# Tuning a minibinder against an EVE domain protein

The starting design is a helical minibinder of 84 residues that lies across a mostly loop-built surface of its target, an EVE domain-containing protein from Roseibium sp. TrichSKD4. All structures and binding effects described here come from computation, not from experiment.

Target sequence: MSSVLPDGRNMWIRAFYDFNPEEAGYVGWTNESGQVRALRELNDGDLMLIYGASSAQTKKHMRSHVLGFVEIEARPIRDFEKASEASQLEKKNSGEANLWTYALPIHRAWRALDKLSIERIAPVTYNRAAGQGIGVWGQPLTPDEIATALKIKVTEFALKNPLTD

Starting design: SLEKMEELIEQLKKLSLKELKEIIQEVNEKAKEDPKYNFLIPFVKQIYFAKKNGEEPNYNFGKEIAAEFDEELYDYLFSLVRSR

This is the structural model for those sequences.
């Protein structure tokens, strides 16, 4: 049974190498300026449409496809405030301990139920982000792209470590 | 530049999985001193996983992170490759 995404929110798209918000509990930037920009431009409860990065680090079936959505809290945290012990160990073992450490908490998350190309959902914004090399920073969707994204069939899933603040 | 990024990909492709892991470890240590070097890790990991998966590295991935690369990052990574 599909769920319904909240309406009336700003929405960004963003590339992830993997989509496991139940383990991570946050959206991160490696550079503080990314977090500062997000806090300036997003309101509490705004959404991010997540798609798979085209990196070989991303599983083949996920690359350039819509993976799901997250609802963020507009407050700054560091990654260790939300990451599970397993997630922190995985980051350390993969050589990424210092990546994505400037973060915003995730409040709710949804998985997309259909296999959808991100370019078909957000052609303007996706192609701009790809051409500028900023897909992993996040970019606001146009109003038409938001309307299209809101029609995507999703299922909400529980986070293992819901917000503690 | 895209030209330097392509050249770097071609050189990294020649390294073994062990050598690529060693480079990742060295970058991780460097990044403790200067956090901007952290951006090299997903780049090198892309090459590592492409080799592990038996596929070609994805050039479009470089476009997704290109804004984070400056000349110093290119020079550093080239020096690590040459030292192998």
């Amino acid at each position: 049974m599909s769920s319904v995404l909240p309406d009336g929110r700003n929405m960004w798209i963003r590339a992830f190498y993997d989509f496991n918000p139940e383990e991570a509990g946050y959206v991160g930037w490696t550079n503080e300026s990314g977090q500062v920009r997000a806090l300036r431009e997003l309101n509490d409860g705004d959404l991010m449409l997540i798609y798979g990065a085209s990196s070989a680090q991303t599983k083949k079936h996920m690359r350039s496809h819509v993976l799901g959505f997250v609802e963020i809290e507009a407050r700054p945290i560091r990654d260790f405030e939300k990451a599970s012990e397993a997630s922190q160990l995985e980051k350390k073992n993969s050589g990424e301990a210092n990546l994505w450490t400037y973060a915003l908490p995730i409040h709710r998350a949804w998985r997309a139920l259909d296999k959808l190309s991100i370019e078909r959902i957000a052609p303007v914004t996706y192609n701009r982000a790809a051409g500028q090399g900023i897909g992993v920073w996040g970019q606001p969707l146009t109003p038409d792209e938001i309307a299209t994204a809101l029609k995507i069939k999703v299922t909400e899933f529980a986070l293992k470590n819901p917000l503690t603040d | 530049s895209l030209e330097k990024m392509e050249e770097l990909i071609e050189q990294l492709k020649k390294l073994s999985l062990k050598e690529l892991k060693e480079i990742i470890q060295e970058v991780n240590e460097k990044a403790k001193e200067d956090p901007k070097y952290n951006f090299l890790i997903p780049f090198v990991k892309q090459i590592y996983f492409a080799k592990k998966n038996g596929e070609e590295p994805n050039y479009n991935f470089g476009k997704e992170i290109a804004a984070e690369f400056d000349e110093e990052l290119y020079d550093y990574l080239f020096s690590l490759v040459r030292s192998r």

The binder's helix 3 runs from N38 and F39, near target T30, N31 and L99, to Q46 and F49, which rest on the target's S55–Q57 stretch. In the following loop, binder E55 pairs with target R63 and binder N58 hydrogen-bonds to target S54. Helix 4 sets F61 against target Y17 and extends toward target W137.

Each candidate is made from the working design, the best version so far, and compared with it.

## The faces of helices 3 and 4

The first candidate combines K45N in helix 3 with G62L in helix 4, and it is predicted to bind better. Binder K45 lay against target Q57 and E96, formed a salt bridge with E96 and hydrogen-bonded to the S94 backbone. The shorter, neutral asparagine keeps only the bond to S94. Position 62 has no lasting target contact before or after, although leucine generally suits a helix better than glycine does.

Elsewhere, binder N38, Q46 and N53 gain hydrogen bonds to target N98, S55 and A56, respectively, while binder P42, N58 and K63 lose some contacts. The binder may be settling into a better fit, but neither mutation can be credited alone. Both enter the working design.

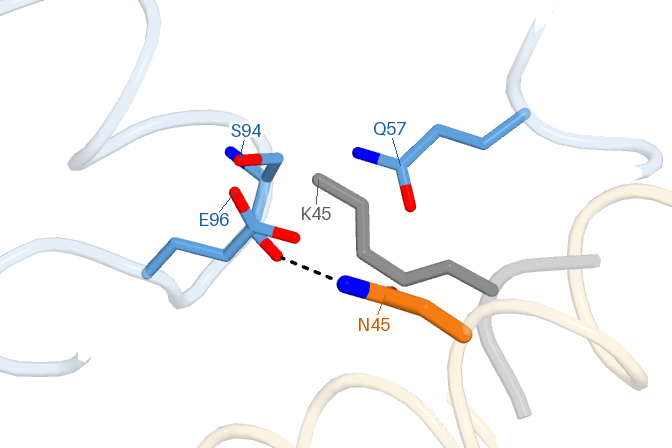
K45N near target Q57, S94 and E96, with the old side chain in gray, the new one in orange and target residues in blue. Here and below, any dashes link polar atoms that lie close in one sampled model; the text follows the consensus of the predictions, so the two can differ.

F39Y in helix 3 and F61Y in helix 4 together leave predicted binding about the same. Each adds a hydroxyl to an aromatic ring. Binder Y39 stays against target T30, reaches W137 and hydrogen-bonds to N31. Binder Y61 retains target Y17 and S55, adds A53 and V136, and hydrogen-bonds to Y17. The extra contacts bring no clear gain, perhaps because polar groups must give up water to make them. The working design keeps both phenylalanines.

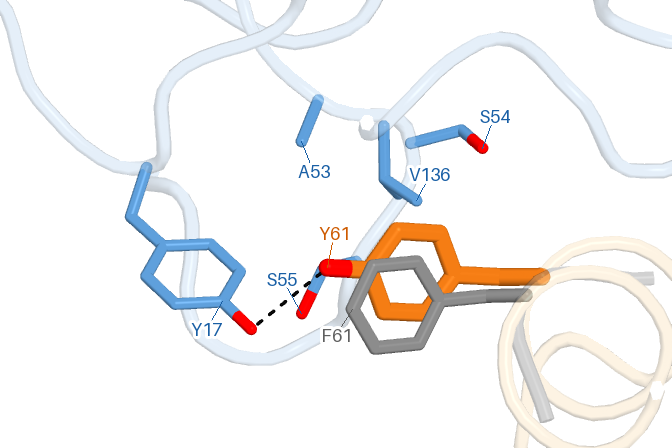
F61Y with target Y17, A53, S54, S55 and V136.

## Helix 3 and the adjoining loop

With Q46W, in helix 3, the modelled interface deteriorates sharply. The binder's glutamine fits against target S55 and A56, hydrogen-bonding to S55 and to the A56 backbone. The tryptophan version has no reliable placement on the target, so its contacts cannot be read. A large, rigid ring probably cannot reproduce this close polar fit, and Q46 stays.

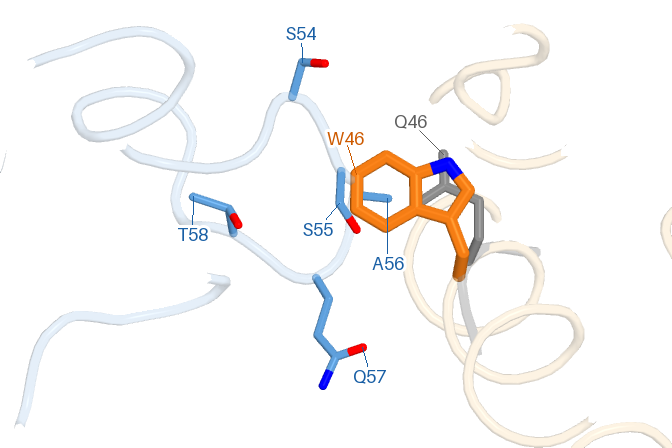
Q46W overlaid on the earlier pose, beside target S54 through T58.

The loop mutation E55I is predicted to bind far worse. Binder E55 forms a salt bridge with target R63, which an uncharged isoleucine cannot do, and the candidate finds no dependable binding position. Since this is the only mutation, it suggests that the charge pair helps anchor the loop. The glutamate is retained.

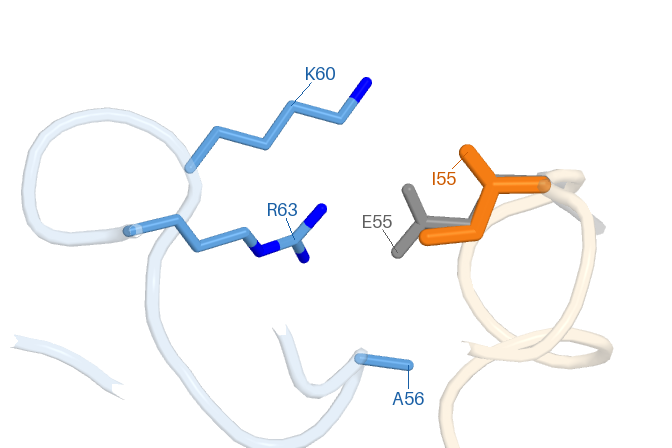
E55I superimposed on the earlier pose, near target A56, K60 and R63.

Shortening the helix 3 asparagine with N45S also brings a large predicted loss. Binder N45 hydrogen-bonds to the backbone of target S94, whereas the serine candidate cannot be placed with confidence. Serine can form hydrogen bonds too, but its hydroxyl may fall short of this partner. The working design is unchanged.

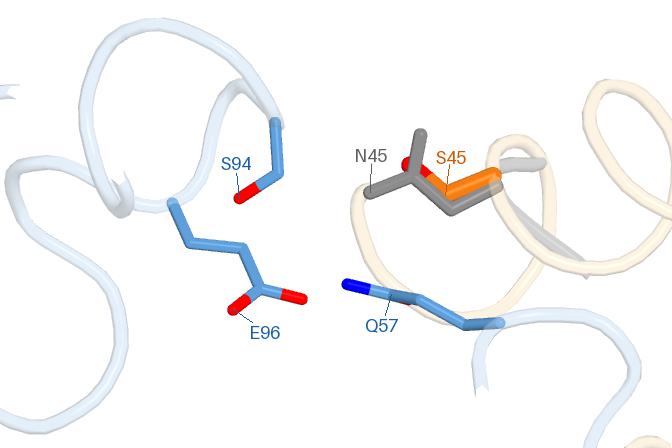
N45S laid onto the earlier pose, with target Q57, S94 and E96.

Pairing F49L in helix 3 with E55R in the loop makes the modelled interface much worse. Binder F49 had covered target A56 and Q57, and binder E55 had paired with target R63. No trustworthy arrangement emerges for the candidate. Leucine lacks the ring's flat surface, and arginine would face another positive charge. The charge reversal fits the lesson of E55I, but the two effects cannot be separated, and both mutations are dropped.

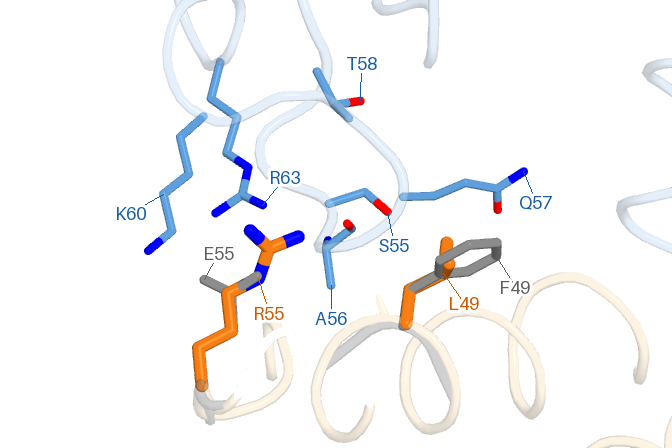
F49L and E55R on the earlier pose, with target residues including A56, Q57 and R63.

## Along the rim of the interface

The candidate carrying N38W in helix 3 and E64Y in helix 4 is predicted to bind much worse. In the working design, N38 hydrogen-bonds to the backbone of target N98 and touches L99, while binder E64 rests against target G133. With two large aromatics in their places, the binder's position becomes uncertain. Either ring could crowd the target's loops, and tryptophan would probably forfeit the bond to N98. Neither is kept.

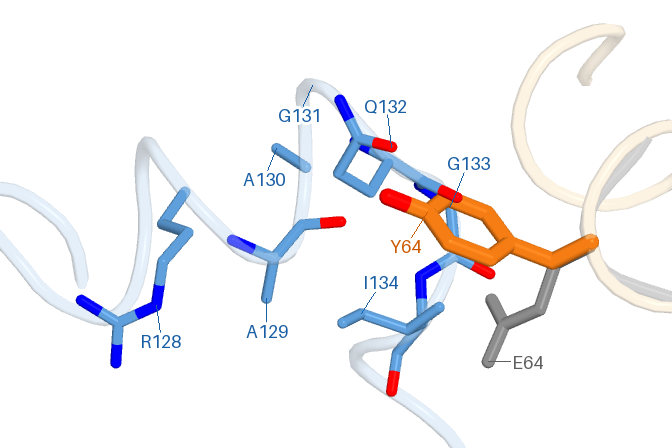
E64Y overlaid on the earlier pose, alongside target R128 through I134.

Under F49N in helix 3 and E64A in helix 4, the modelled interface deteriorates severely. Both mutations shrink a contacting side chain: the binder's ring over target A56 and Q57 becomes a small amide, and its glutamate beside target G133 becomes a methyl group. The candidate yields no convincing complex. Lost contact surface is a plausible cause, at either site or both, so F49 and E64 remain.

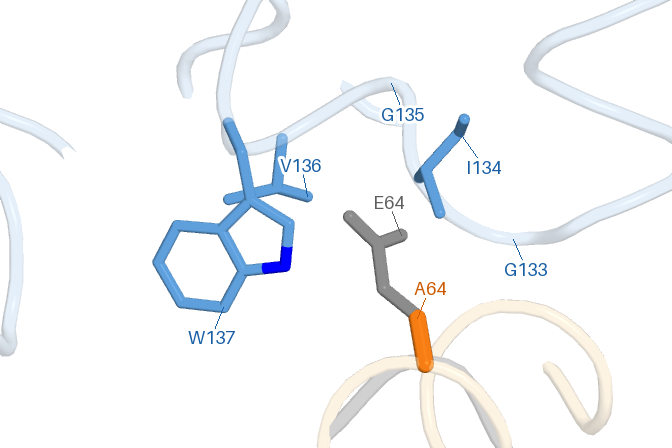
E64A placed on the earlier pose, next to target G133 through W137.

N45A in helix 3, made together with N58D in the loop, is predicted to bind far worse. Binder N45 had bonded to the target S94 backbone, and binder N58 to both the backbone and side chain of target S54. The new complex is too uncertain to show contacts. Alanine has no side-chain hydrogen-bonding group, and aspartate keeps asparagine's shape but loses its donor. Either loss could matter, and the working design holds on to both asparagines.

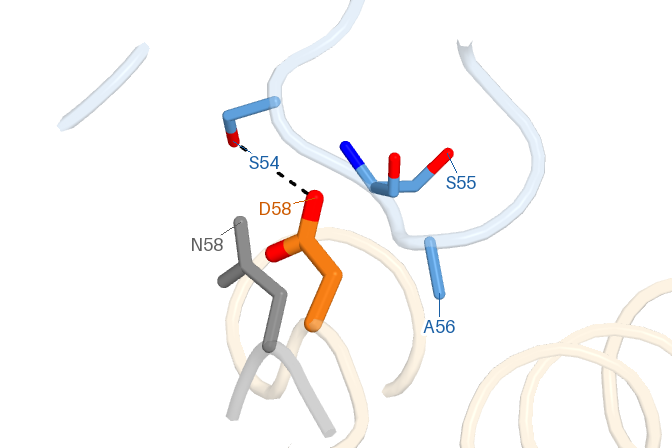
N58D with target S54, S55 and A56.

Two helix 4 mutations, E64A and E68K, make predicted binding worse. Binder E64 touches target G133, while binder E68 has no persistent contact in the working design. The candidate has no well-defined position. Removing two negative charges and adding a positive one might be unfavorable near a site bearing target K60 and R63, though the contacts do not establish this. Both glutamates stay.

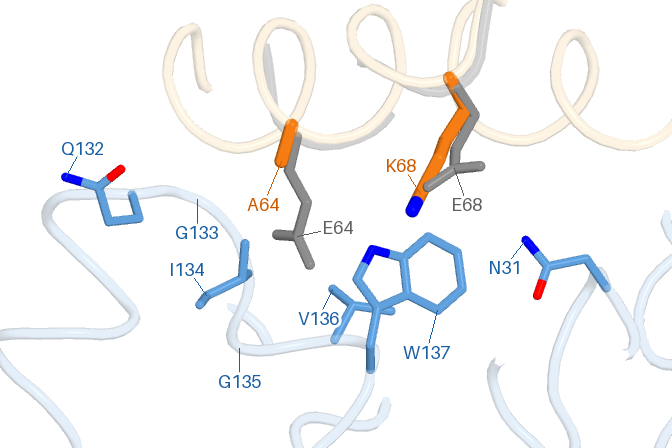
E64A and E68K superimposed on the earlier pose, near target N31 and Q132 through W137.

The modelled interface also deteriorates with F39M in helix 3 and N60Q in helix 4. Binder F39 lies against target T30, binder N60 makes no regular contact, and the candidate cannot be positioned reliably. Methionine is more flexible than the ring it replaces, but the contacts offer no clear explanation for the loss. The pair is set aside.

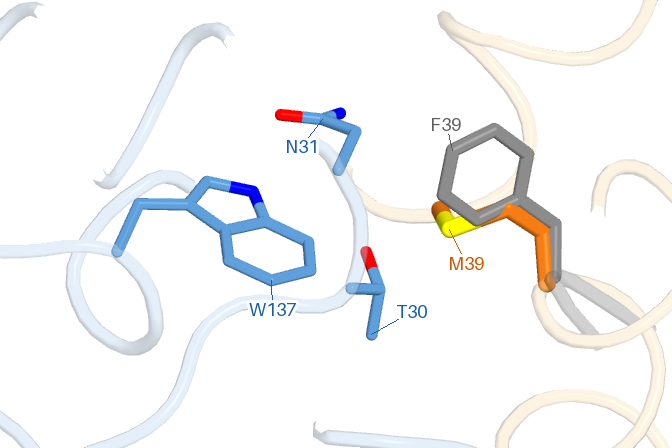
F39M laid onto the earlier pose, with target T30, N31 and W137.

## Around target S55 and Y17

The helix 3 mutation Q46E is predicted to bind far better. Binder E46 makes the same contacts as the glutamine, fitting against target S55 and A56 and hydrogen-bonding to S55 and the A56 backbone. Nearby, binder N58 even loses its bond to the side chain of target S54.

The contacts alone therefore do not explain the gain. Glutamate has nearly the same size and reach as glutamine, and its charged carboxylate may be a stronger acceptor for a serine hydroxyl and a backbone NH. E46 joins the working design.

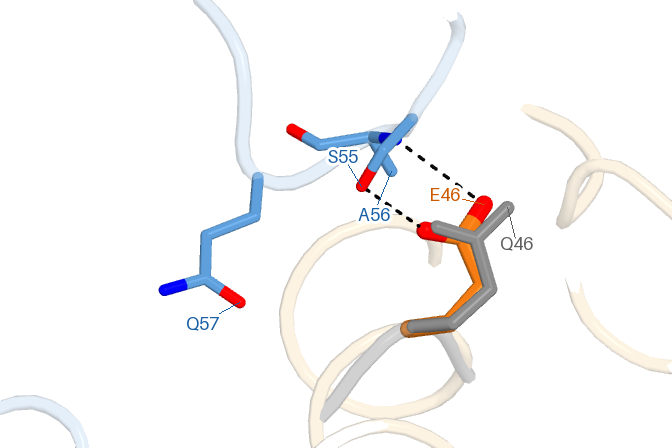
Q46E beside target S55, A56 and Q57.

When E46T and F49V are combined in helix 3, the modelled interface deteriorates greatly. The original binder residues together cover target S55 through Q57, and the candidate has no credible placement. Threonine and valine are both short and branch close to the backbone, so they probably reach the target poorly and may also weaken the helix. Their separate effects are unknown, and neither is carried forward.

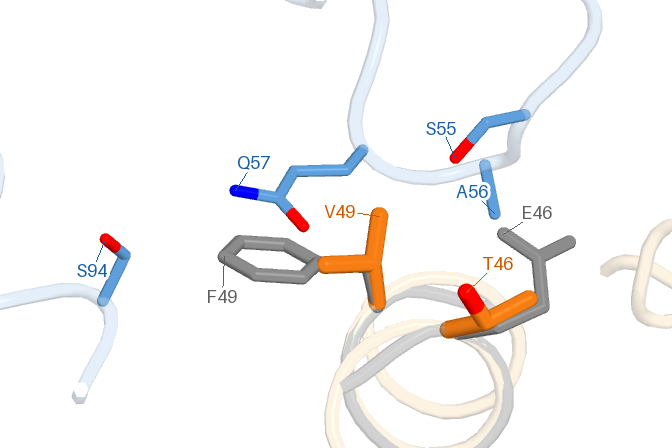
E46T and F49V overlaid on the earlier pose, with target S55, A56, Q57 and S94.

On its own, E46N is predicted to bind much worse. The binder's glutamate bonded to target S55 and A56, while the asparagine version gives no dependable complex. Asparagine is both neutral and one carbon shorter. Since neutral glutamine could make these bonds, reach seems to matter here as well as charge. The working design keeps E46.

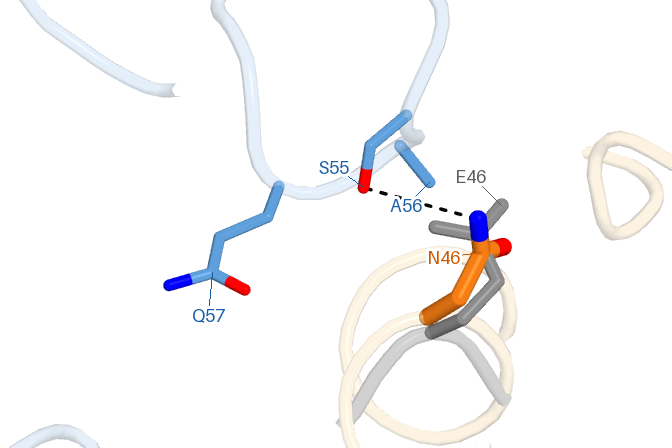
E46N near target S55, A56 and Q57.

With F39L in helix 3 and F61H in helix 4, the modelled interface improves. Binder F39, which by now rests on target N31, gives way to a leucine against T30. Binder H61 preserves the phenylalanine's contacts with target Y17 and S55, adds W137 and hydrogen-bonds to Y17. Elsewhere, binder N28 and I41 come to touch target G95, and binder N38 settles against target N98.

Tyrosine at position 61 also bonded to Y17, in a candidate with no net gain, so that bond may not be the whole explanation. The smaller side chains may let the binder sit more snugly, although neither is tested alone. Both are adopted.

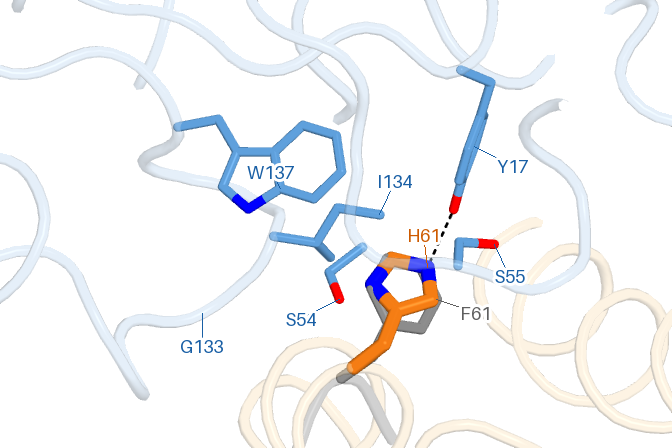
F61H among target residues including Y17, S55 and W137.

## The resulting interface

The best design carries F39L, K45N, Q46E, F61H and G62L. It is predicted to bind far better than the starting design, and its interface is modelled with confidence.

Final design: SLEKMEELIEQLKKLSLKELKEIIQEVNEKAKEDPKYNLLIPFVNEIYFAKKNGEEPNYNHLKEIAAEFDEELYDYLFSLVRSR

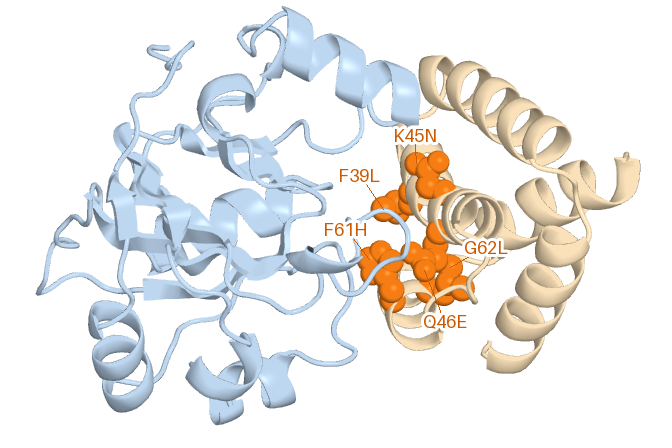
The whole final complex, with the target in pale blue, the binder in pale orange and the side chains that differ from the start as orange spheres.

## What this target wants from a binder

The predictions favor polar side chains of the right length, aimed at the target's exposed backbone and nearby side chains. The clearest preferences come from single mutations: glutamate at binder position 46 for target S55 and A56, asparagine over serine at 45 for the target S94 backbone, and glutamate at 55 opposite target R63.

Paired mutations give less certain support to binder F49 over target A56 and Q57, N58 at target S54, and N38 at target N98. They also favor binder L39 against target T30 together with H61 against target Y17 and W137. Binder E64 appears worth keeping, and in the final model it hydrogen-bonds to target W137 and the G131 backbone.

The predictions argue against bulk at binder position 46, shorter side chains at 45 or 46, and loss of the negative charge at 55. They also give little reason to add contacts for their own sake, since the largest predicted gain comes from changing the chemistry of contacts already in place.